The target is the endoribonuclease YoeB: MEYRIFISKKVKKDLELIKSLPNLKKNVDNLLKLISKNPFQTPPTYEKFVGNYKGMYSRRINRQHRLVYKVEEESKAVIIVSMWNHYEF

The starting binder is a nanobody, numbered sequentially along its chain: QVQLVESGGGLVQAGGSLRLSCAASGRTDGLLGMGWFRQAPGKERESVAAIEALSGITHYADSVKGRFTISRDNSKNTVYLQMNSLKPEDTAVYYCAAKGFRPSDPSEVVVYWGQGTQVTVSS

Computed backbone of the complex, before any changes:
Amino acid sequence: MEYRIFISKKVKKDLELIKSLPNLKKNVDNLLKLISKNPFQTPPTYEKFVGNYKGMYSRRINRQHRLVYKVEEESKAVIIVSMWNHYEF
Amino acid sequence: QVQLVESGGGLVQAGGSLRLSCAASGRTDGLLGMGWFRQAPGKERESVAAIEALSGITHYADSVKGRFTISRDNSKNTVYLQMNSLKPEDTAVYYCAAKGFRPSDPSEVVVYWGQGTQVTVSS
């Protein structure tokens, strides 16, 4: 049973920008497939947010980049909330 | 909102050590990472070291690898930078920074900066 993937407007723009970075795009595509099948699949590992961000999760795309998503279990949906670079402030 | 307060800067002779501290307060549950940056006079601000809030994975600039260590206390609200084998080239204002979700909109990632603490390494 697969989860439906919804991608925020911000992340859609980020995905267009990384088309010129084929390794990063490939890693994101592979993560989206994995999340669609099972957002809690381990391995590979994921991190859980707490407090006001409970229900949100972070997975590694590569050494520097992370993908953050929210799981809506009642509707079997995953919302891709953000993609960020750990080294760039 | 997140507030960051640095401490531990000062004057030290080359080859010496210093330990910087950064205490985070406020809405810290949305933090993605914390780190140290530095800016020498006339130079661009540069990344020194960072630690991921959730995983604890660390990253270092090549210029400080093997000499500097980033760590945090048990509460994970205070981050440290242990600086060993200091060189005159390490002289700069050191800034603590944190990256986290905007509280009203988790699709937005914002950066919070501390006030900076001066580190001066004399020869």
């Amino acid at each position: 049973m697969e989860y439906r993937i919804f991608i925020s407007k911000k992340v859609k723009k980020d995905l267009e920008l990384i088309k010129s970075l084929p390794n990063l795009k490939k890693n994101v595509d592979n993560l989206l497939k994995l999340i669609s099948k099972n957002p809690f699949q381990t391995p590979p590992t994921y991190e859980k947010f707490v407090g006001n961000y409970k229900g949100m999760y972070s997975r590694r795309i590569n050494r520097q980049h992370r993908l953050v998503y929210k799981v809506e279990e009642e509707s079997k949906a995953v919302i891709i909330v953000s993609m960020w670079n750990h080294y760039e402030f | 909102q997140v507030q960051l307060v640095e401490s531990g800067g000062g004057l030290v002779q080359a080859g010496g050590s210093l330990r910087l501290s950064c205490a985070a307060s406020g809405r810290t549950d949305g933090l993605l990472g914390m780190g140290w940056f530095r800016q020498a006079p006339g130079k661009e601000r540069e990344s020194v070291a960072a630690i991921e809030a959730l995983s604890g994975i660390t990253h270092y600039a090549d210029s400080v690898k093997g000499r500097f260590t980033i760590s945090r206390d048990n509460s994970k609200n205070t981050v440290y930078l242990q600086m060993n084998s200091l060189k005159p080239e390490d002289t700069a204002v050191y800034y603590c920074a944190a990256k986290g979700f905007r509280p009203s909109d988790p699709s937005e990632v914002v950066v919070y900066w501390g006030q900076g603490t001066q580190v001066t390494v004399s020869s």

Every structure and outcome here is a computed prediction, and none has been measured in an experiment.

Does methionine in place of the binder's Gly33, a CDR1 residue that only grazes target Phe89, weaken or strengthen predicted binding?

It strengthens it, and this mutant becomes the parent, the design on which further mutations are made. Met33 lies against target Trp84, His86 and Phe89, probably filling space that glycine leaves empty among these rings. Binder Pro106 also gains a contact with target Val81.

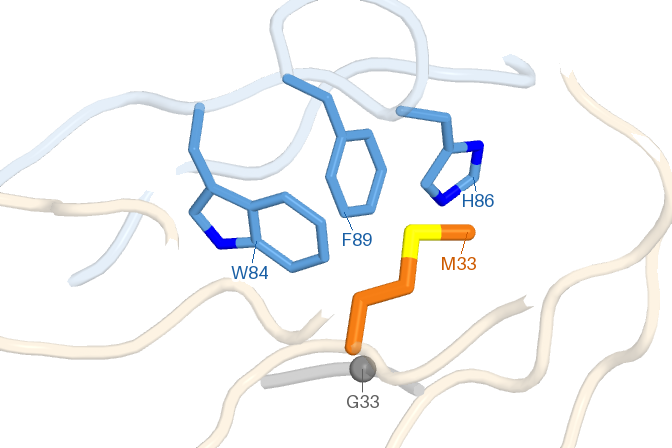
Methionine (orange) in place of Gly33 (gray), with target Trp84, His86 and Phe89 (blue). The close-ups each come from a single predicted structure, whose polar contacts are dashed; the discussion ignores those that don't recur across predictions.

True or false: with valine in place of Ser107, which sits in CDR3 and brushes target Lys10, Val81 and Ser82, the binder is predicted to bind less well than the parent?

True, and the parent stays. Val107 settles on target Val81 while binder Pro106 loses it, so one contact is traded for another.

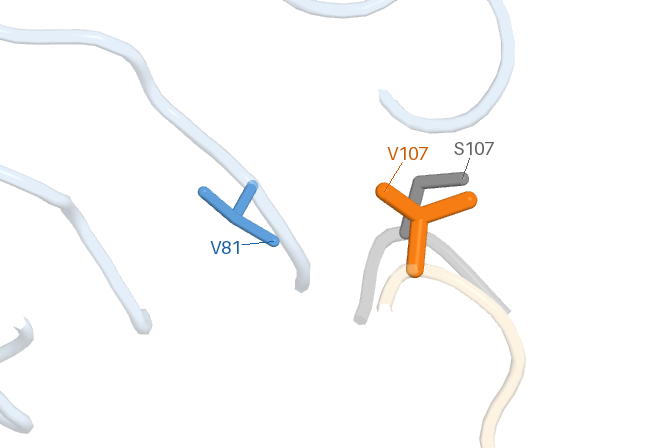
Valine in place of Ser107, with target Val81.

Assume tyrosine is introduced in place of the same lightly engaged Ser107. Is binding predicted to drop?

No, it is predicted to stay about level, and serine is retained. Tyr107 takes over target Val81 from binder Pro106 just as valine does, so that trade alone cannot explain why valine fares worse.

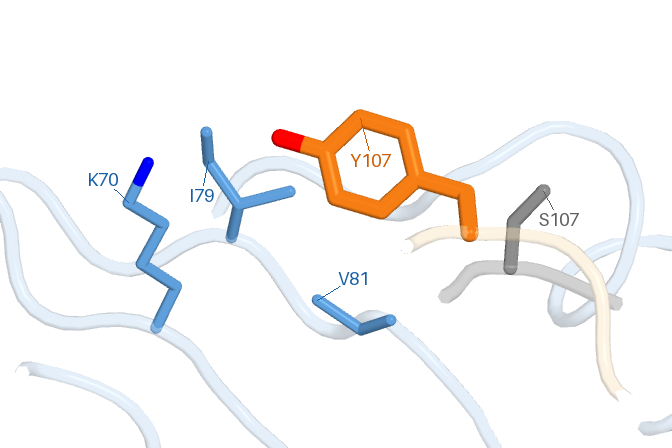
Tyrosine in place of Ser107, with target Lys70, Ile79 and Val81.

Suppose aspartate stands in place of Glu52, the CDR2 residue that forms a salt bridge with target Arg66. Is the nanobody expected to be a poorer binder?

Yes, a poorer one, so glutamate stays. Asp52 keeps the salt bridge and adds packing and a hydrogen bond with target His86. The contacts do not explain the drop, though the shorter side chain may reach its partners less comfortably.

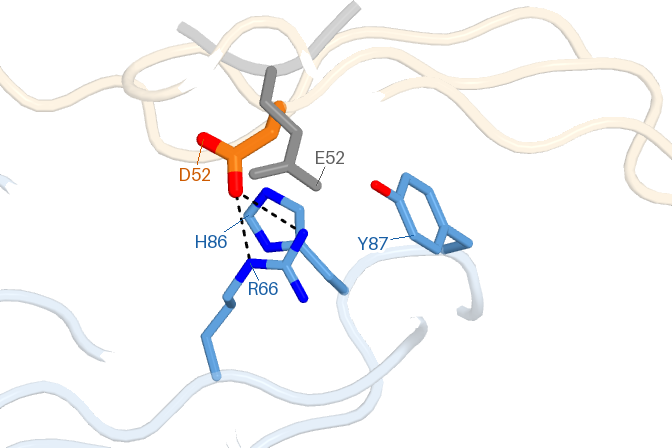
Aspartate in place of Glu52, with target Arg66, His86 and Tyr87.

How does isoleucine in place of Leu32, a CDR1 residue resting on target Phe49 and Trp84, alter the interaction?

The modelled interaction is diminished, and leucine is kept. Ile32 holds Trp84 but misses Phe49, while binder Met33 loses target Trp84 and binder Pro106 loses target Val81. Branching closer to the backbone probably makes it harder to span both rings.

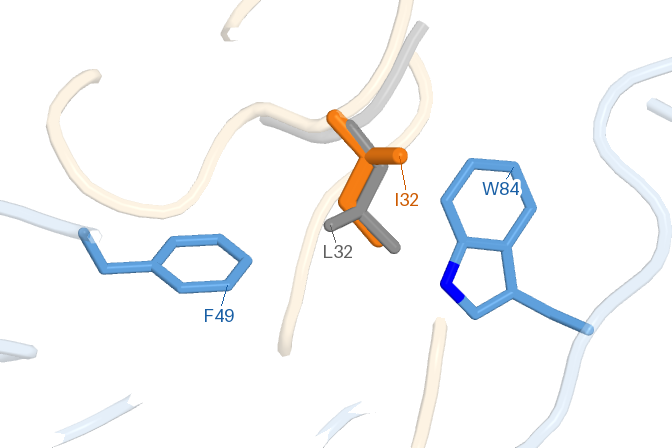
Isoleucine in place of Leu32, with target Phe49 and Trp84.

Can histidine in place of the binder's Ser107, which skims target Lys10, Val81 and Ser82, be regarded as beneficial?

No, it is predicted to be detrimental and is dropped. His107 meets target Ser8 and Val81, and binder Pro106 again loses Val81. Since the larger tyrosine is tolerated despite the same loss, neither bulk nor that contact fully explains the result.

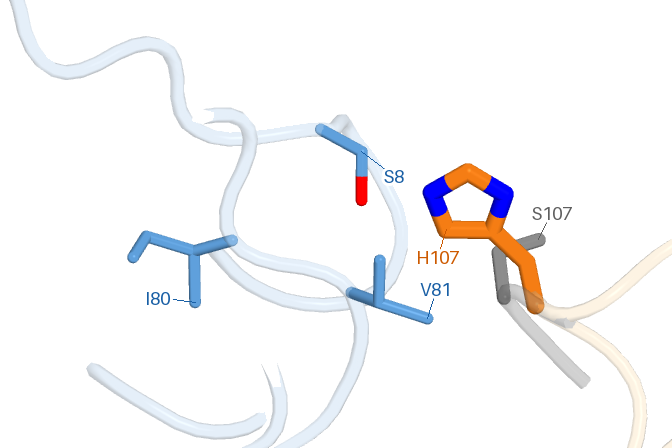
Histidine in place of Ser107, with target Ser8, Ile80 and Val81.

Does valine in place of the binder's Leu32, which spans target Phe49 and Trp84, weaken or strengthen binding?

It weakens predicted binding, and the parent stands. Val32 keeps Phe49 but loses Trp84, the reverse of isoleucine, and binder Pro106 slips off target Val81. Valine seems too short to cover both rings.

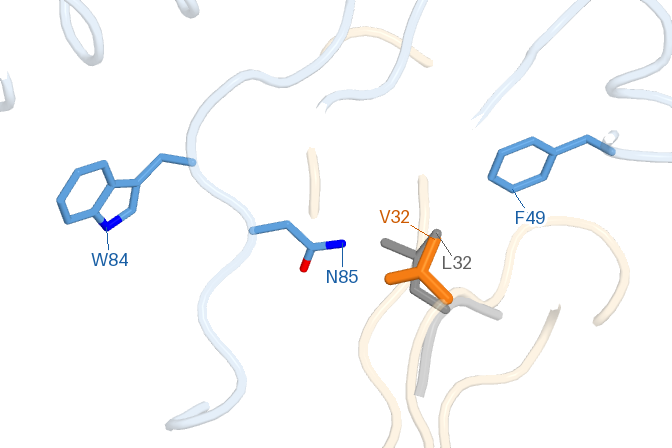
Valine in place of Leu32, with target Phe49, Trp84 and Asn85.

True or false: with tyrosine in place of His59, a CDR2 residue lying against target His86, the binder no longer binds as well as the parent?

False; it is predicted to bind about as well, and histidine stays. Tyr59 still touches His86 and adds hydrogen bonds to target Arg66 and the backbone of target Arg63. These may do little more than replace bonds to water.

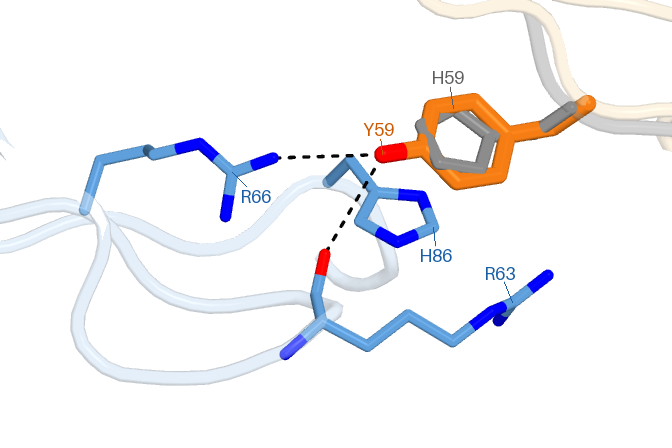
Tyrosine in place of His59, with target Arg63, Arg66 and His86.

Assume tryptophan is introduced in place of Leu54, which in CDR2 leans on target Glu47 and Phe49. Is binding predicted to drop?

Yes, and steeply, so leucine remains. The mutant cannot be placed reliably on the target, leaving its contacts unknown. The large indole ring may not fit where leucine does.

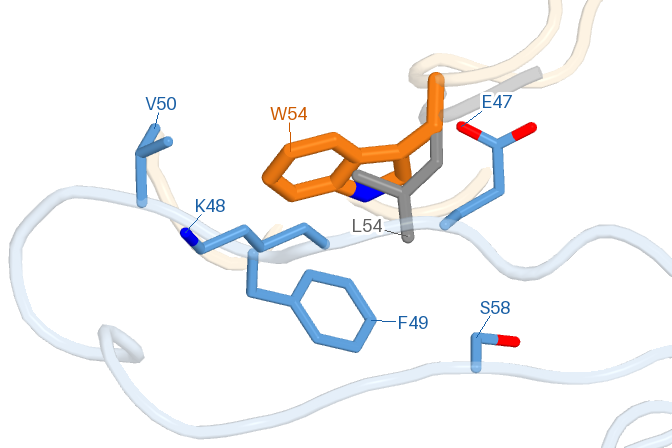
Tryptophan in place of Leu54, with target Glu47, Lys48, Phe49, Val50 and Ser58.

Suppose phenylalanine stands in place of Ala50, a CDR2 residue with no consistent target contact. Does the nanobody become a poorer binder?

No, it is predicted to be a better one, and it becomes the parent. Phe50 reaches Phe89 at the end of the target chain, probably burying more of that hydrophobic ring than alanine can.

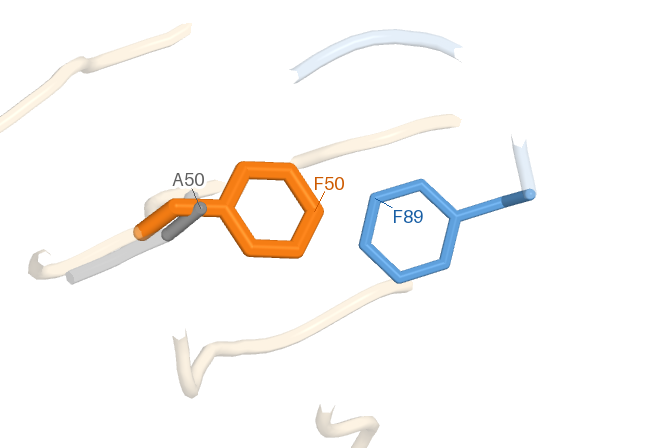
Phenylalanine in place of Ala50, with target Phe89.

In CDR3, Pro106 rests on target Tyr53, Met56 and Val81 and makes a backbone hydrogen bond to target Ser82. How does serine in place of Pro106 alter the interaction?

The computed interaction is diminished, so proline stays. Ser106 keeps Tyr53 and Met56 but loses Val81 and the bond to Ser82, and binder Arg27 loses its hydrogen bond to target Tyr53. Proline's ring likely supplies both nonpolar surface and a firm loop shape.

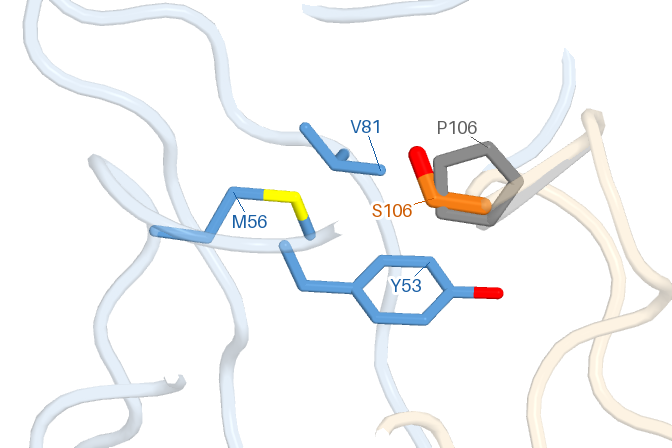
Serine in place of Pro106, with target Tyr53, Met56 and Val81.

Binder Met33 touches target Trp84, His86 and Phe89, while Ile57 in CDR2 only grazes target Arg60 and Arg66. Can leucine in place of Met33, together with phenylalanine in place of Ile57, be regarded as beneficial?

Yes, the pair is predicted to be beneficial, and both pass into the parent. Leu33 meets the same rings, and Phe57 still hardly reaches the arginines. The contacts offer no explanation, and neither mutation can be credited alone.

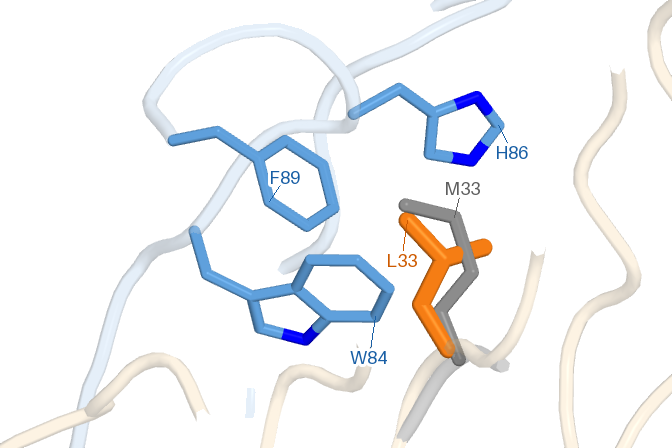
Leucine in place of Met33, with target Trp84, His86 and Phe89.

Does arginine in place of Ser55, a CDR2 residue in contact with target Glu47, weaken or strengthen binding?

It greatly weakens predicted binding and is discarded. No dependable binding arrangement emerges. Arginine could in principle pair with Glu47, but it may be too bulky here, or be repelled by target Arg60 and Arg66.

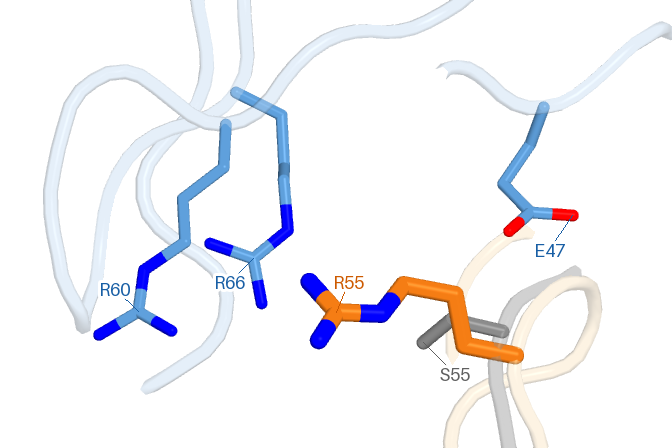
Arginine in place of Ser55, with target Glu47, Arg60 and Arg66.

Binder Leu32 covers target Phe49 and Trp84, and binder Glu52 now hydrogen bonds to target His86 besides pairing with target Arg66. True or false: with threonine in place of Leu32 and aspartate in place of Glu52, the binder falls behind the parent?

True; it is predicted to bind far less well, and neither mutation is kept. Its position on the target is too uncertain to assign contacts. Aspartate alone is unfavorable in an earlier parent, and threonine is a polar counterpart of the unfavorable valine, so both may contribute.

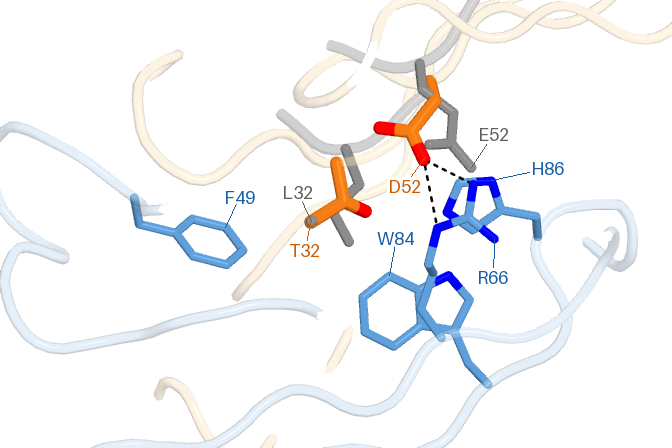
Threonine in place of Leu32 and aspartate in place of Glu52, with target Phe49, Arg66, Trp84 and His86.

Assume the binder has methionine in place of Phe50, which touches target Phe89, and threonine in place of Pro106, which touches target Tyr53, Met56 and Val81. Is binding predicted to drop?

Yes, it is, and the parent is unchanged. Met50 still reaches Phe89, but Thr106 holds only Tyr53 and Met56. Binder Ser107 and Glu108 also lose target Val81 and Lys10, respectively. This resembles the effect of serine at 106, although the two mutations cannot be separated.

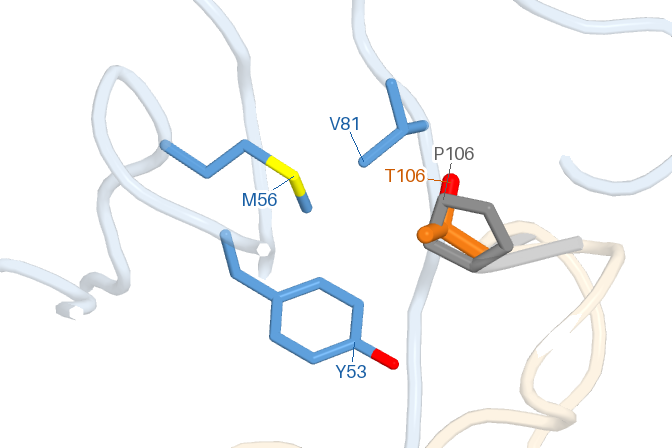
Threonine in place of Pro106, with target Tyr53, Met56 and Val81.

Suppose proline stands in place of Ala98, which lies at the base of CDR3 and scarcely meets target Phe89. Does the nanobody become a poorer binder?

Yes, it is predicted to be a far poorer one, and alanine stays. No trustworthy complex is obtained. Proline restricts the backbone and lacks an amide hydrogen, so it may distort the strand leading into CDR3.

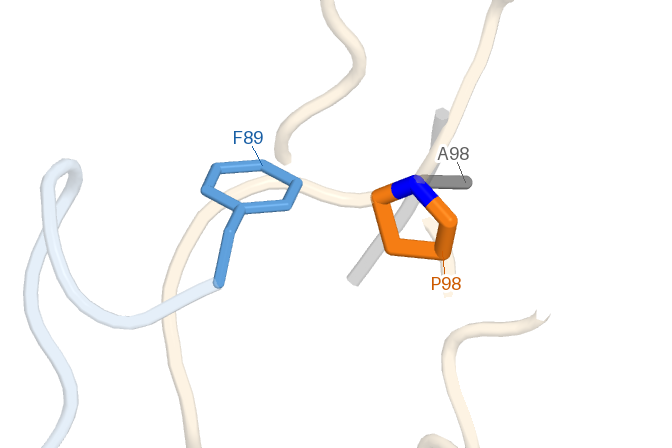
Proline in place of Ala98, laid onto the parent's pose, with target Phe89.

How does tyrosine in place of the binder's Leu33, nestled among target Trp84, His86 and Phe89, alter the interaction?

The predicted interaction is greatly diminished, so leucine is kept. Tyr33 touches the same rings and adds hydrogen bonds to the backbone of target His86 and Tyr87. However, binder Ser55, Pro106 and Glu108 lose target Glu47, Val81 and Lys10, respectively, which suggests that the rigid ring pries other parts of the interface apart.

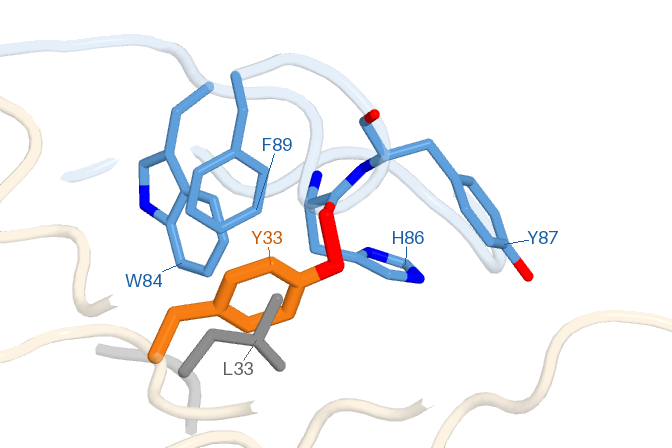
Tyrosine in place of Leu33, with target Trp84, His86, Tyr87 and Phe89.

Can valine in place of Gly35, a CDR1 residue with no lasting target contact, be regarded as beneficial?

Yes, it is predicted to be beneficial, and the mutant becomes the parent. Val35 meets target Phe89, while binder Phe50 switches from Phe89 to target His86, against which binder Glu52 no longer packs. Valine probably fills a gap beside the Phe89 ring.

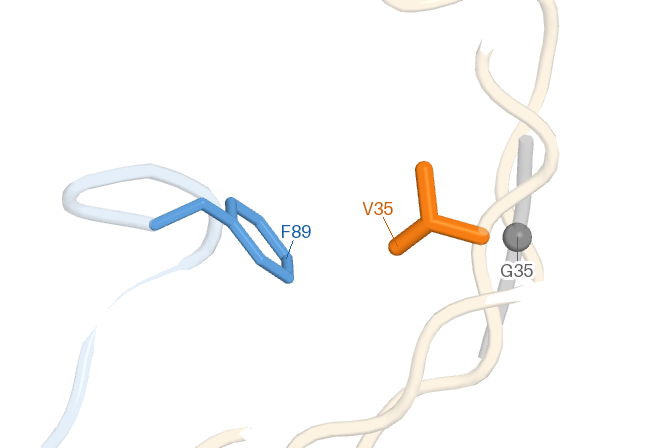
Valine in place of Gly35, with target Phe89.

Does phenylalanine in place of the binder's Leu32, still resting on target Phe49 and Trp84, weaken or strengthen binding?

It sharply weakens predicted binding, and leucine stays. Phe32 touches both rings, but hydrogen bonds are lost between binder Lys99 and target Asn85, and between the backbone of binder Pro106 and target Ser82. Reaching both rings is apparently not enough, and the extra bulk may displace neighboring contacts.

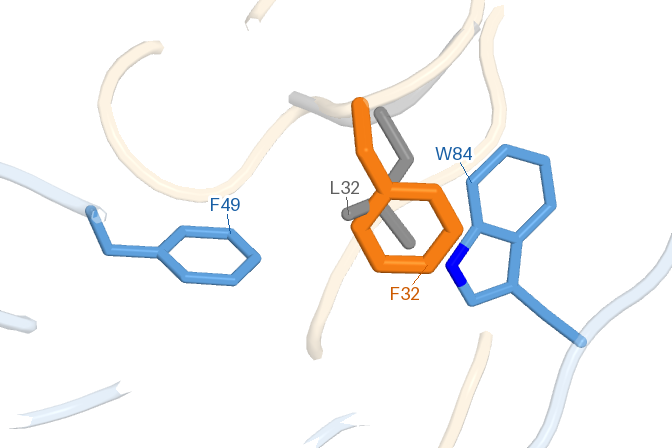
Phenylalanine in place of Leu32, with target Phe49 and Trp84.

Which design comes out best overall?

It is the one carrying Leu33, Val35, Phe50 and Phe57. Its interface is modelled with confidence, and it is predicted to bind far better than the starting nanobody.

Its sequence is: QVQLVESGGGLVQAGGSLRLSCAASGRTDGLLLMVWFRQAPGKERESVAFIEALSGFTHYADSVKGRFTISRDNSKNTVYLQMNSLKPEDTAVYYCAAKGFRPSDPSEVVVYWGQGTQVTVSS

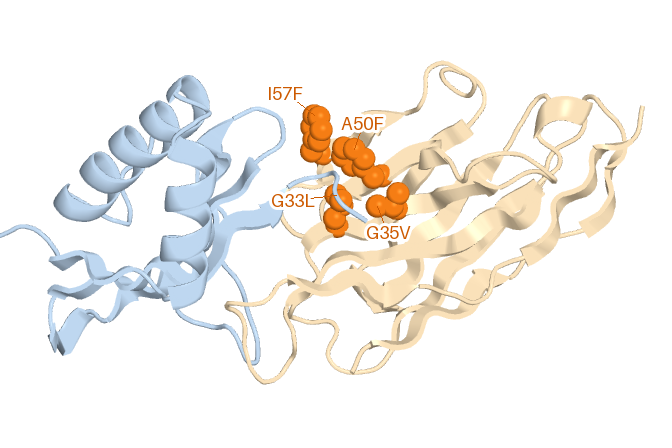
The final complex, with the target pale blue, the binder pale orange and the side chains that differ from the start as orange spheres.

What does YoeB want from a binder?

The predictions favor closely fitted hydrophobic side chains around target Trp84, His86 and Phe89. On the binder, that means leucine or methionine at 33, valine at 35 and phenylalanine at 50, with Phe37, Ala97, Val111 and Trp113 also surrounding target Phe89. Each gain from a single mutation comes from enlarging a glycine or alanine near that ring. Binder Phe57 ends up against target His86, though its separate contribution is unknown.

They also favor keeping the binder's Leu32 across target Phe49 and Trp84, its Glu52 paired with target Arg66, and its Pro106 on target Tyr53, Met56 and Val81. Binder Asp29 and Lys99 supply hydrogen bonds, and binder Phe101 covers target Phe49, Tyr53, Met56 and Val68, but no mutant tests these positions.

The predictions argue against aromatic bulk at binder positions 32, 33 and 54, beta-branched residues at 32, a shorter acid at 52, arginine at 55 and proline at 98. The larger residues tried at 107 bring no gain, and neither do the added hydrogen bonds at 33, 52 and 59, so fit appears to matter more here than extra polar contacts.